Edits to a minibinder against UPF0310 protein CDO73_17965

The target was UPF0310 protein CDO73_17965, from Bacillales.

Target sequence: MLPGTRYWMGVVSADHADRAISQGIAQTCHGKAYPLSRMKAGDWLIYYSPRAERNGGSPVQAFTAIGQALDDRVYRHAMSETFVPHRRDMRYLPAKPVRIAGLLEQLSFTRGRRSWGQAFRFGQFEIEPDDFRLIAGLMLEDVGEDGFEQDAALCERQLEFEW

Starting binder sequence: SDEADVERAKALYRRLVEELEALRALRAASRGGGGSPEIRAVKKAILKQIRELRKLAKRLAKKFRDNPKKRPKLKNLRLDLRLIEVTVAL

The two are predicted to dock like this:
């Protein structure tokens, strides 16, 4: 039996997330290898951006990117002679940003916490599948859909079924 | 019938998961191959099952639109089908 899919959160500035999308890569925790090495091909990554830029900028406090790891490779990429961060190749989806404020009571890693921002002090961490579905469902809603719609009209019959 | 639709949706979802696992295994063996006849056949089967399951999910979503217990489960199904479709396109 193949291992199940895992779901990851990465904490980066919004401008970093934009560059990651345009380049099709993931780079977290200041270019360290180990966080990326925990991911496998087919795993999903969501970026949370507290601010627009790494060293400040305006507040964003939103989930800004969602993508899938294309393979198992973690490789070094020289950006300068003194900075050779580690990267992974990613397929990012068209998505809209989603502010975290409306989700604080629902996410397992923020609900019931006075200082919910502490969850994001780690540059990359694994999240529960239900937390991923909640965020991804909102980020992907009405983006790239192929015509499927939900109608809020009255339920005509009641059926019970389970997954 | 409604009962038949529910049972068919469950069966299609189970088969879809099995086919996705098979696709992952075939891709691992071929190192990023999208070109083998086996991979193409499995991808085609998955996409057909996704289309069929979306039709069923749409009908069930209308029937359960005011059911607070079932509505989130159908939303999750729709999301799962979207994510599987993306995975197939890799």
């Amino acid at each position: 039996m193949l291992p199940g899919t895992r779901y990851w959160m990465g904490v980066v500035s919004a401008d970093h997330a934009d560059r990651a999308i345009s380049q099709g890569i993931a780079q977290t925790c200041h270019g360290k290898a180990y966080p990326l090495s925990r991911m496998k091909a087919g795993d999903w990554l969501i970026y949370y951006s507290p601010r627009a830029e790494r060293n400040g900028g305006s507040p964003v406090q939103a989930f800004t990117a969602i993508g899938q790891a294309l393979d198992d490779r973690v490789y070094r990429h020289a950006m300068s002679e003194t900075f050779v961060p580690h990267r992974r190749d990613m397929r990012y989806l068209p998505a809209k940003p989603v502010r975290i404020a409306g989700l604080l009571e629902q996410l397992s890693f923020t609900r019931g916490r006075r200082s919910w921002g502490q969850a994001f002090r780690f540059g990359q961490f694994e999240i529960e599948p239900d937390d991923f579905r909640l965020i991804a469902g909102l980020m992907l809603e009405d983006v790239g859909e192929d015509g499927f719609e939900q109608d809020a009209a009255l339920c005509e019959r009641q059926l019970e079924f389970e997954w | 019938s409604d009962e038949a639709d529910v049972e068919r949706a469950k069966a299609l979802y189970r088969r879809l998961v099995e086919e996705l696992e098979a696709l992952r295994a075939l891709r691992a063996a071929s190192r990023g191959g999208g070109g083998s006849p086996e991979i193409r056949a499995v991808k085609k089967a998955i996409l057909k099952q996704i289309r069929e399951l979306r039709k069923l999910a749409k009908r069930l979503a209308k029937k359960f639109r005011d059911n607070p217990k079932k509505r989130p489960k159908l939303k999750n199904l729709r999301l799962d089908l979207r994510l599987i479709e993306v995975t197939v396109a890799l």

All structures and binding outcomes described here were computed predictions, not assay results.

The first candidate carried F64Y/R65K, in binder helix 2 and the following loop, where neither original residue touched the target steadily. Predicted binding hardly moved, so the starting design remained the parent, the best design so far and the basis for further edits. The pose shifted, but both new residues stayed out of steady contact.

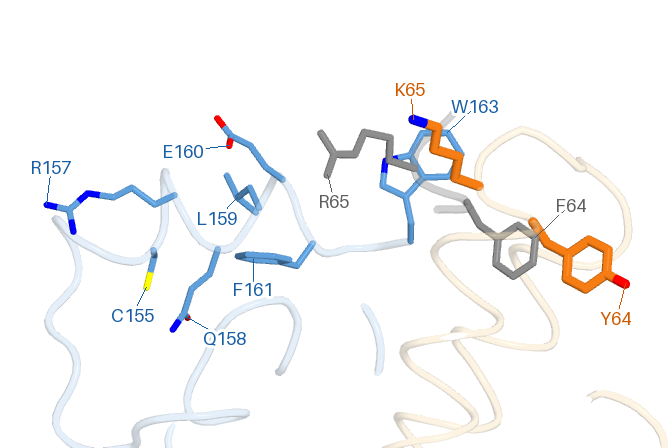
F64Y/R65K near target F161 and W163, with old side chains gray, new ones orange and target residues blue. Throughout, dashed lines are the polar contacts of just the one model drawn; the text counts only contacts that most of the models share.

R24F/L74P replaced a helix 1 arginine hydrogen-bonded to target T5 and a helix 3 leucine resting against target W163. Carrying these edits, the binder was predicted to bind worse than the parent. F24 only grazed the target, while P74 met target F161 and W163. The lost hydrogen bond or proline's disturbance of the helix may have been responsible.

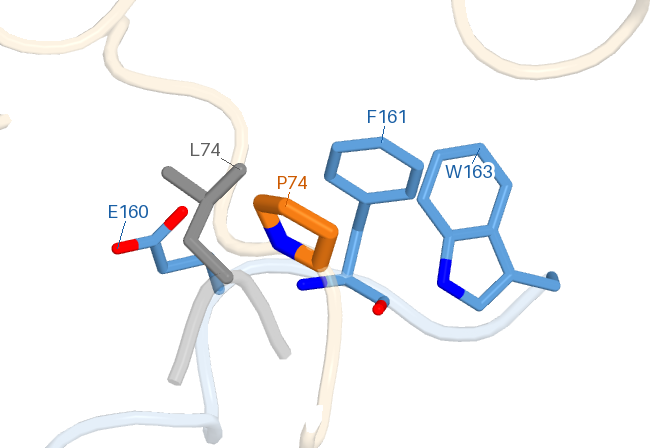
L74P beside target E160, F161 and W163, with the old binder overlaid on the new pose.

K63A/R78A shortened a helix 2 lysine without steady contacts and a helix 3 arginine lying against target F148. The pair produced modelled binding about equivalent to the parent's. Neither alanine engaged the target, but fresh contacts with target E160, F161 and W163 in a shifted pose may have compensated.

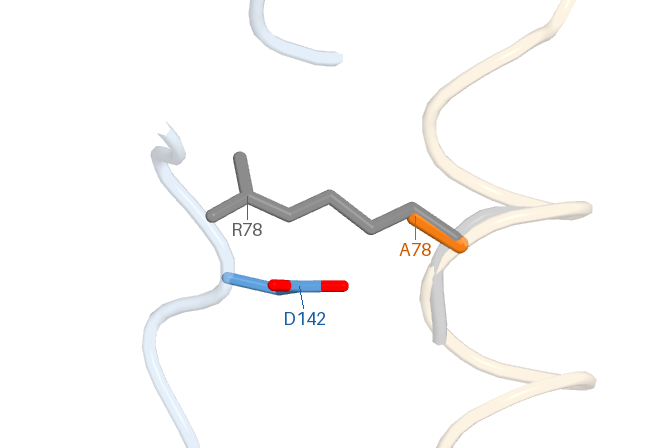
R78A near target D142, with the old binder overlaid on the new pose.

D66G/R82V changed a loop aspartate with no steady partner and a helix 3 arginine that brushed target V143 and G144. In the predictions, this candidate looked much like the parent. V82 reached target F148 and binder L83 reached target M1, apparently with little net benefit.

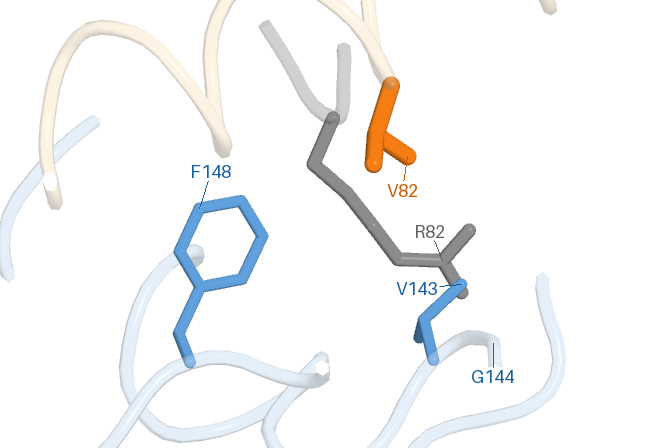
R82V with target V143, G144 and F148.

K63A/L83F repeated the lysine edit and enlarged a helix 3 leucine seated against target W44 and F132. Predicted recognition of the target was poorer than in the parent. F83 kept both partners and added target A136 and L140, but binder L79 lost target R133. Since K63A had appeared in a neutral candidate, the likelier cause was the bulky ring displacing the helix.

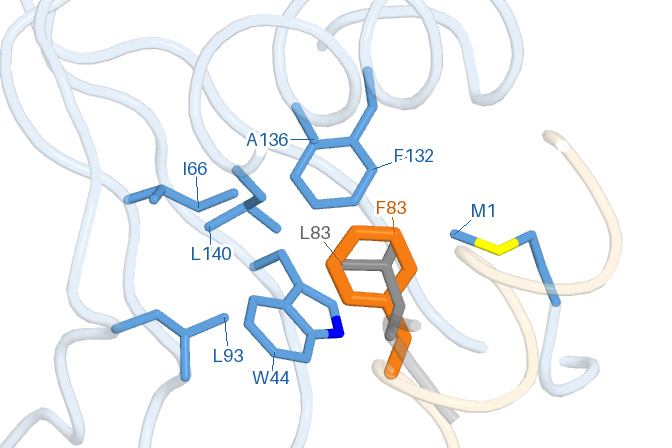
L83F among target W44, F132, A136 and L140.

E19D/F64Y/V86S altered two residues without steady contacts, in helices 1 and 2, and a helix 3 valine that touched target W44 and L93 and made a backbone hydrogen bond to target R91. The combination improved predicted binding and became the parent. S86 retained W44 and the backbone bond while adding hydrogen bonds to target Q68 and R91, and Y64 now met target W163. A small hydroxyl side chain plausibly suited those polar neighbours, although no edit was tested alone.

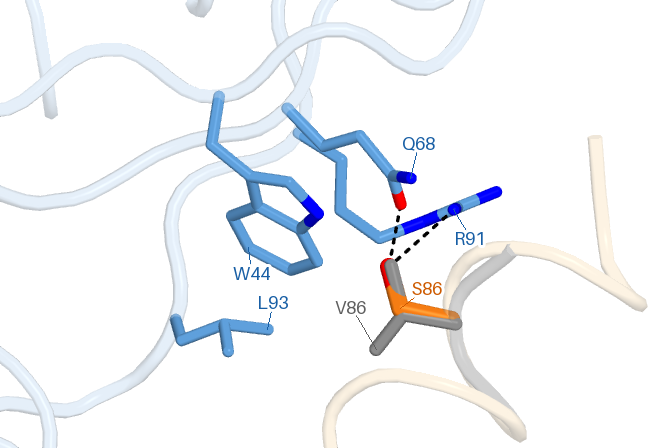
V86S with target W44, Q68, R91 and L93, the old binder overlaid on the new pose.

K75F/N76S, in helix 3, replaced an unengaged lysine and an asparagine hydrogen-bonded to the backbone of target L154. With these edits, the binder was expected to bind better than the parent, and both were carried forward. F75 lay against target G137, V143, F148, Q150 and C155, while S76 hydrogen-bonded to target R133. Covering this largely nonpolar patch probably helped, though the serine's share could not be separated.

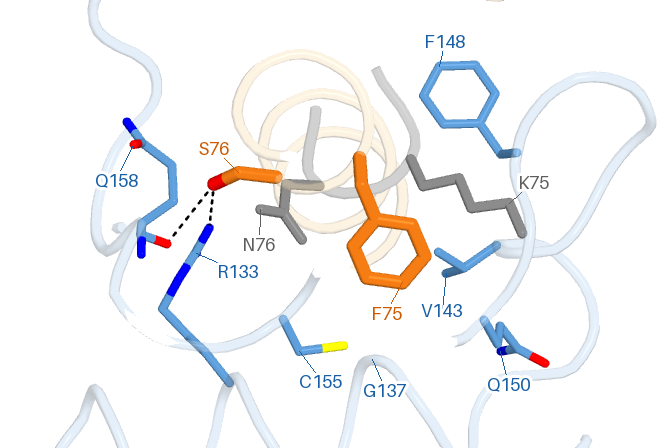
K75F/N76S with target R133, G137, V143, F148 and C155.

L77W/L79H exchanged two helix 3 leucines, the first touching target F161 and the second target R133, A136, G137 and V143. Compared with the parent, it produced far looser predicted binding. W77 made no steady contact, H79 met only target G137 and L140, and binder F75 lost part of its patch. The larger rings, one of them quite polar, probably fitted poorly where the leucines had sat.

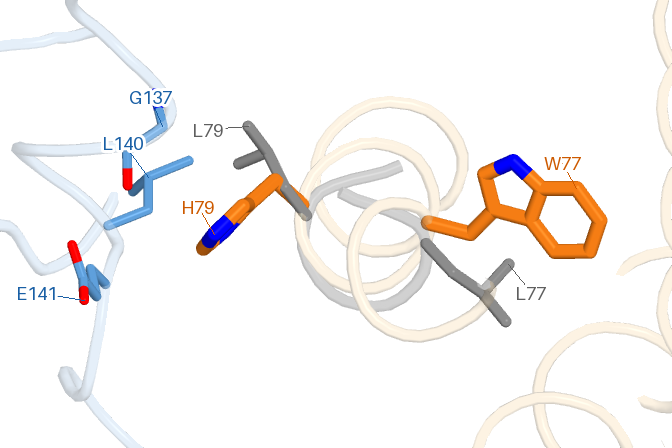
L77W/L79H near target G137, L140 and E141, with the old binder overlaid on the new pose.

A57L/P72F enlarged an unengaged helix 2 alanine and a helix 3 proline that touched target L154. The candidate looked like a step backward in predicted binding. F72 reached target F148, D151, A152 and C155, but binder S76 lost its backbone hydrogen bond to target R133. The new ring may have competed with binder F75 for the same surface.

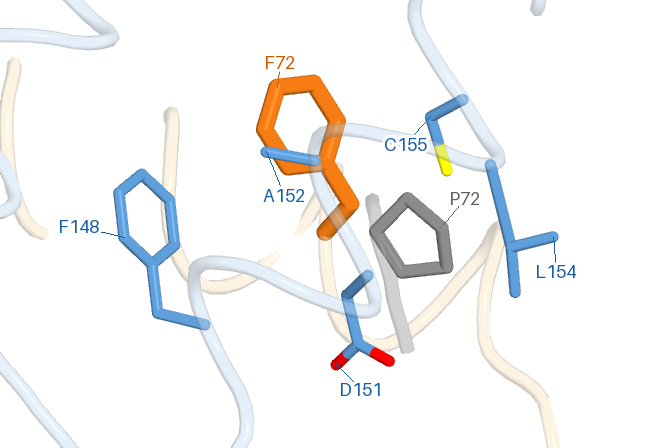
P72F with target F148, D151, A152, L154 and C155.

R24Y/L83R replaced the arginine, now touching target L2 and hydrogen-bonded to the target P3 backbone, and the leucine against target W44 and F132. Predicted recognition was far poorer than in the parent. The binder could not be placed reliably, leaving its contacts unknown. Forcing a charge into the aromatic site was a plausible cause, though R24Y may have contributed.

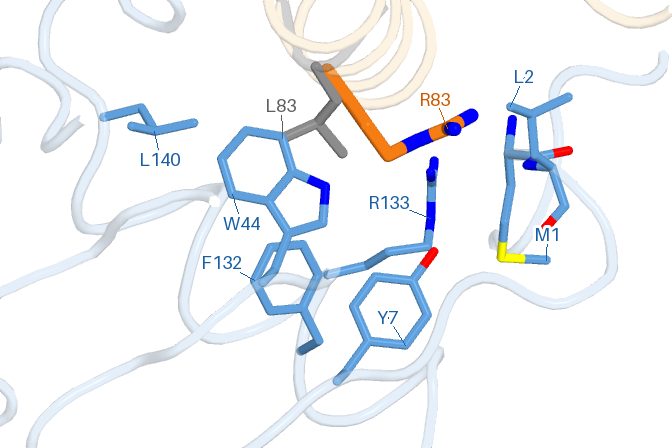
L83R near target W44 and F132, with the variant overlaid on the parent's pose.

L20M/L79Q changed a helix 1 leucine against target L2 and the leucine spanning target R133, A136, G137 and V143. The pair greatly impaired modelled binding. M20 kept its partner, whereas Q79 touched only target G137 and L140, as histidine had. The repetition suggested that binder position 79 needed a nonpolar side chain.

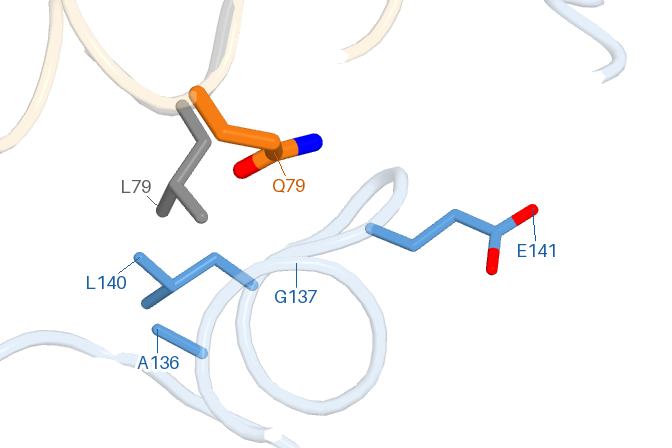
L79Q near target A136, G137 and L140, with the old binder overlaid on the new pose.

A61E/L74M/F75Y edited three residues in helices 2 and 3 that all touched target F148, with L74 also on target W163. So edited, the binder was predicted to bind worse than the parent. E61 had no steady partner, M74 kept only W163, and Y75 moved to target E141 and L154. The added charge and hydroxyl may have been unwelcome on the nonpolar patch.

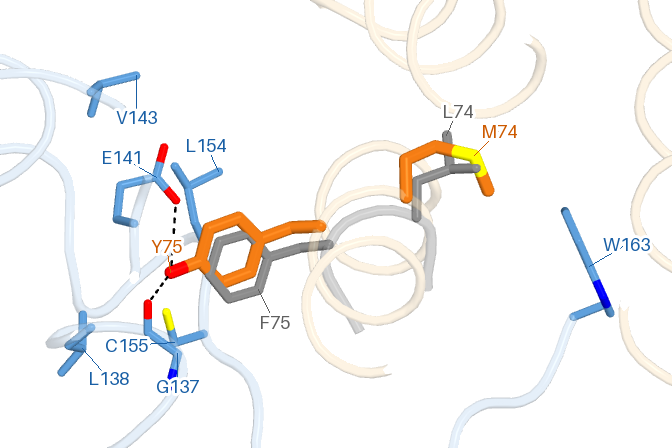
L74M/F75Y with target E141, V143, L154 and W163.

Y64Q/R65E replaced the tyrosine against target W163 and reversed the charge of its unengaged loop neighbour. In the predictions, this candidate looked like a setback. Neither new residue held a contact, and binder F75 lost target V143 and F148. New polar bonds from binder R82 apparently did not offset the lost aromatic packing.

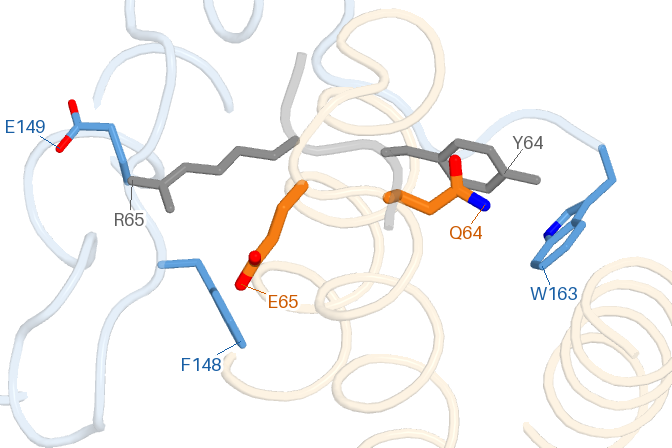
Y64Q/R65E near target F148, E149 and W163.

K10R/A61Y changed a helix 1 lysine against target W163 and the helix 2 alanine against target F148. Predicted recognition roughly equalled that of the parent, which was retained. Both positions kept their partners, and a new salt bridge from binder R71 to target D151 may have balanced contacts lost by binder F75.

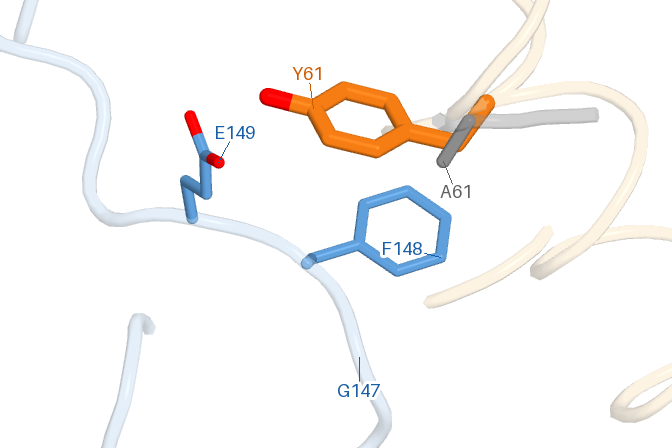
A61Y beside target G147, F148 and E149.

I84F/L90M replaced an unengaged helix 3 isoleucine and the terminal leucine, which touched target Q68 and L70. It produced tighter predicted binding and became the parent. F84 met target M1, whose backbone gained hydrogen bonds from binder Y13 and D80, while M90 added target A41 and G42 to the leucine's partners. Either securing the target's N terminus or methionine's longer reach could have explained the gain.

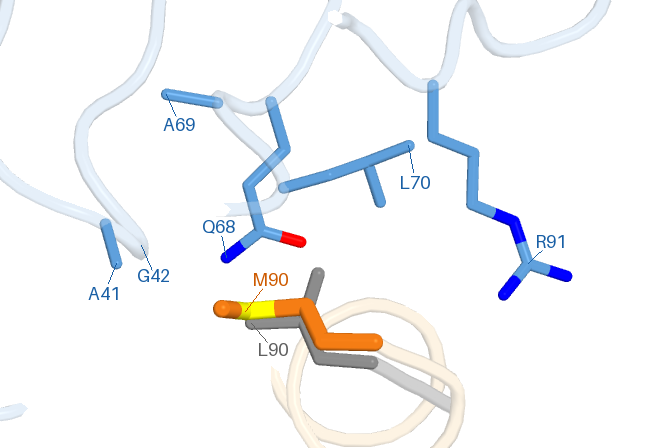
L90M with target A41, G42, Q68 and L70.

K70M/L74T changed two helix 3 residues resting against target W163. The pair left predicted binding about where it was and was not kept. Neither new residue touched the target steadily, suggesting that these two contacts were dispensable or were offset by gains elsewhere.

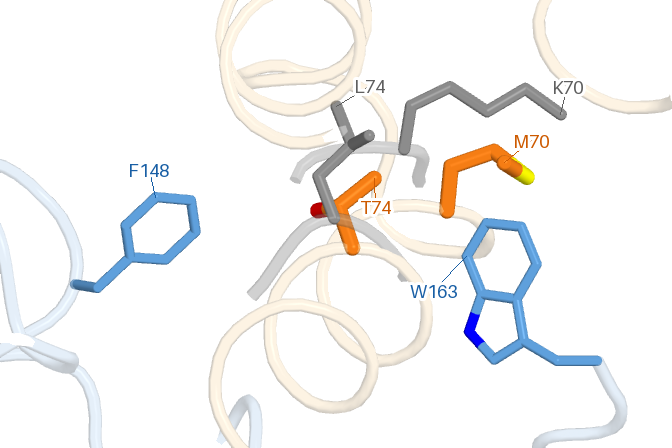
K70M/L74T near target F148 and W163.

The best design overall carried E19D/F64Y/K75F/N76S/I84F/V86S/L90M. It was predicted to bind far better than the starting design, with a confidently modelled interface.

Final binder sequence: SDEADVERAKALYRRLVEDLEALRALRAASRGGGGSPEIRAVKKAILKQIRELRKLAKRLAKKYRDNPKKRPKLFSLRLDLRLFESTVAM

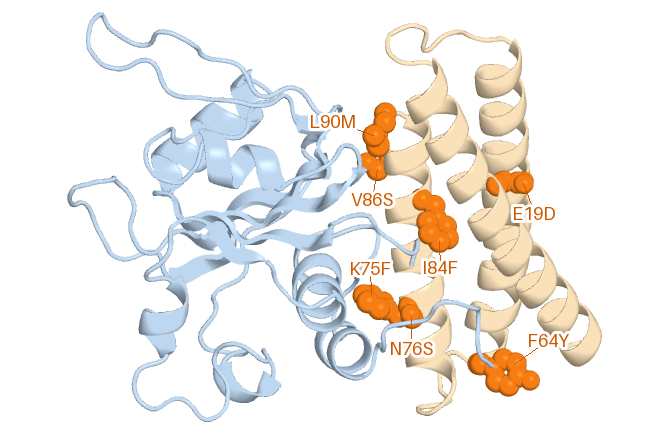
The final complex, with the target pale blue, the binder pale orange and side chains differing from the start as orange spheres.

The predictions favored an interface carried by binder helix 3, with phenylalanine at 75 against target V143 and F148, leucine at 79 over target A136 and G137, and leucine at 83 against target W44 and F132. Around this nonpolar core, the favored designs had serines at 76 and 86 hydrogen-bonding to target R133 and Q68, respectively, and larger side chains at 64, 84 and 90 covering target W163, M1 and the surface around L70. Although the edits came in groups, the results argued against polar replacements at binder positions 75 and 79, extra bulk or charge at 83, aromatic rings at 24, 72 and 77, proline at 74, and loss of the ring at 64.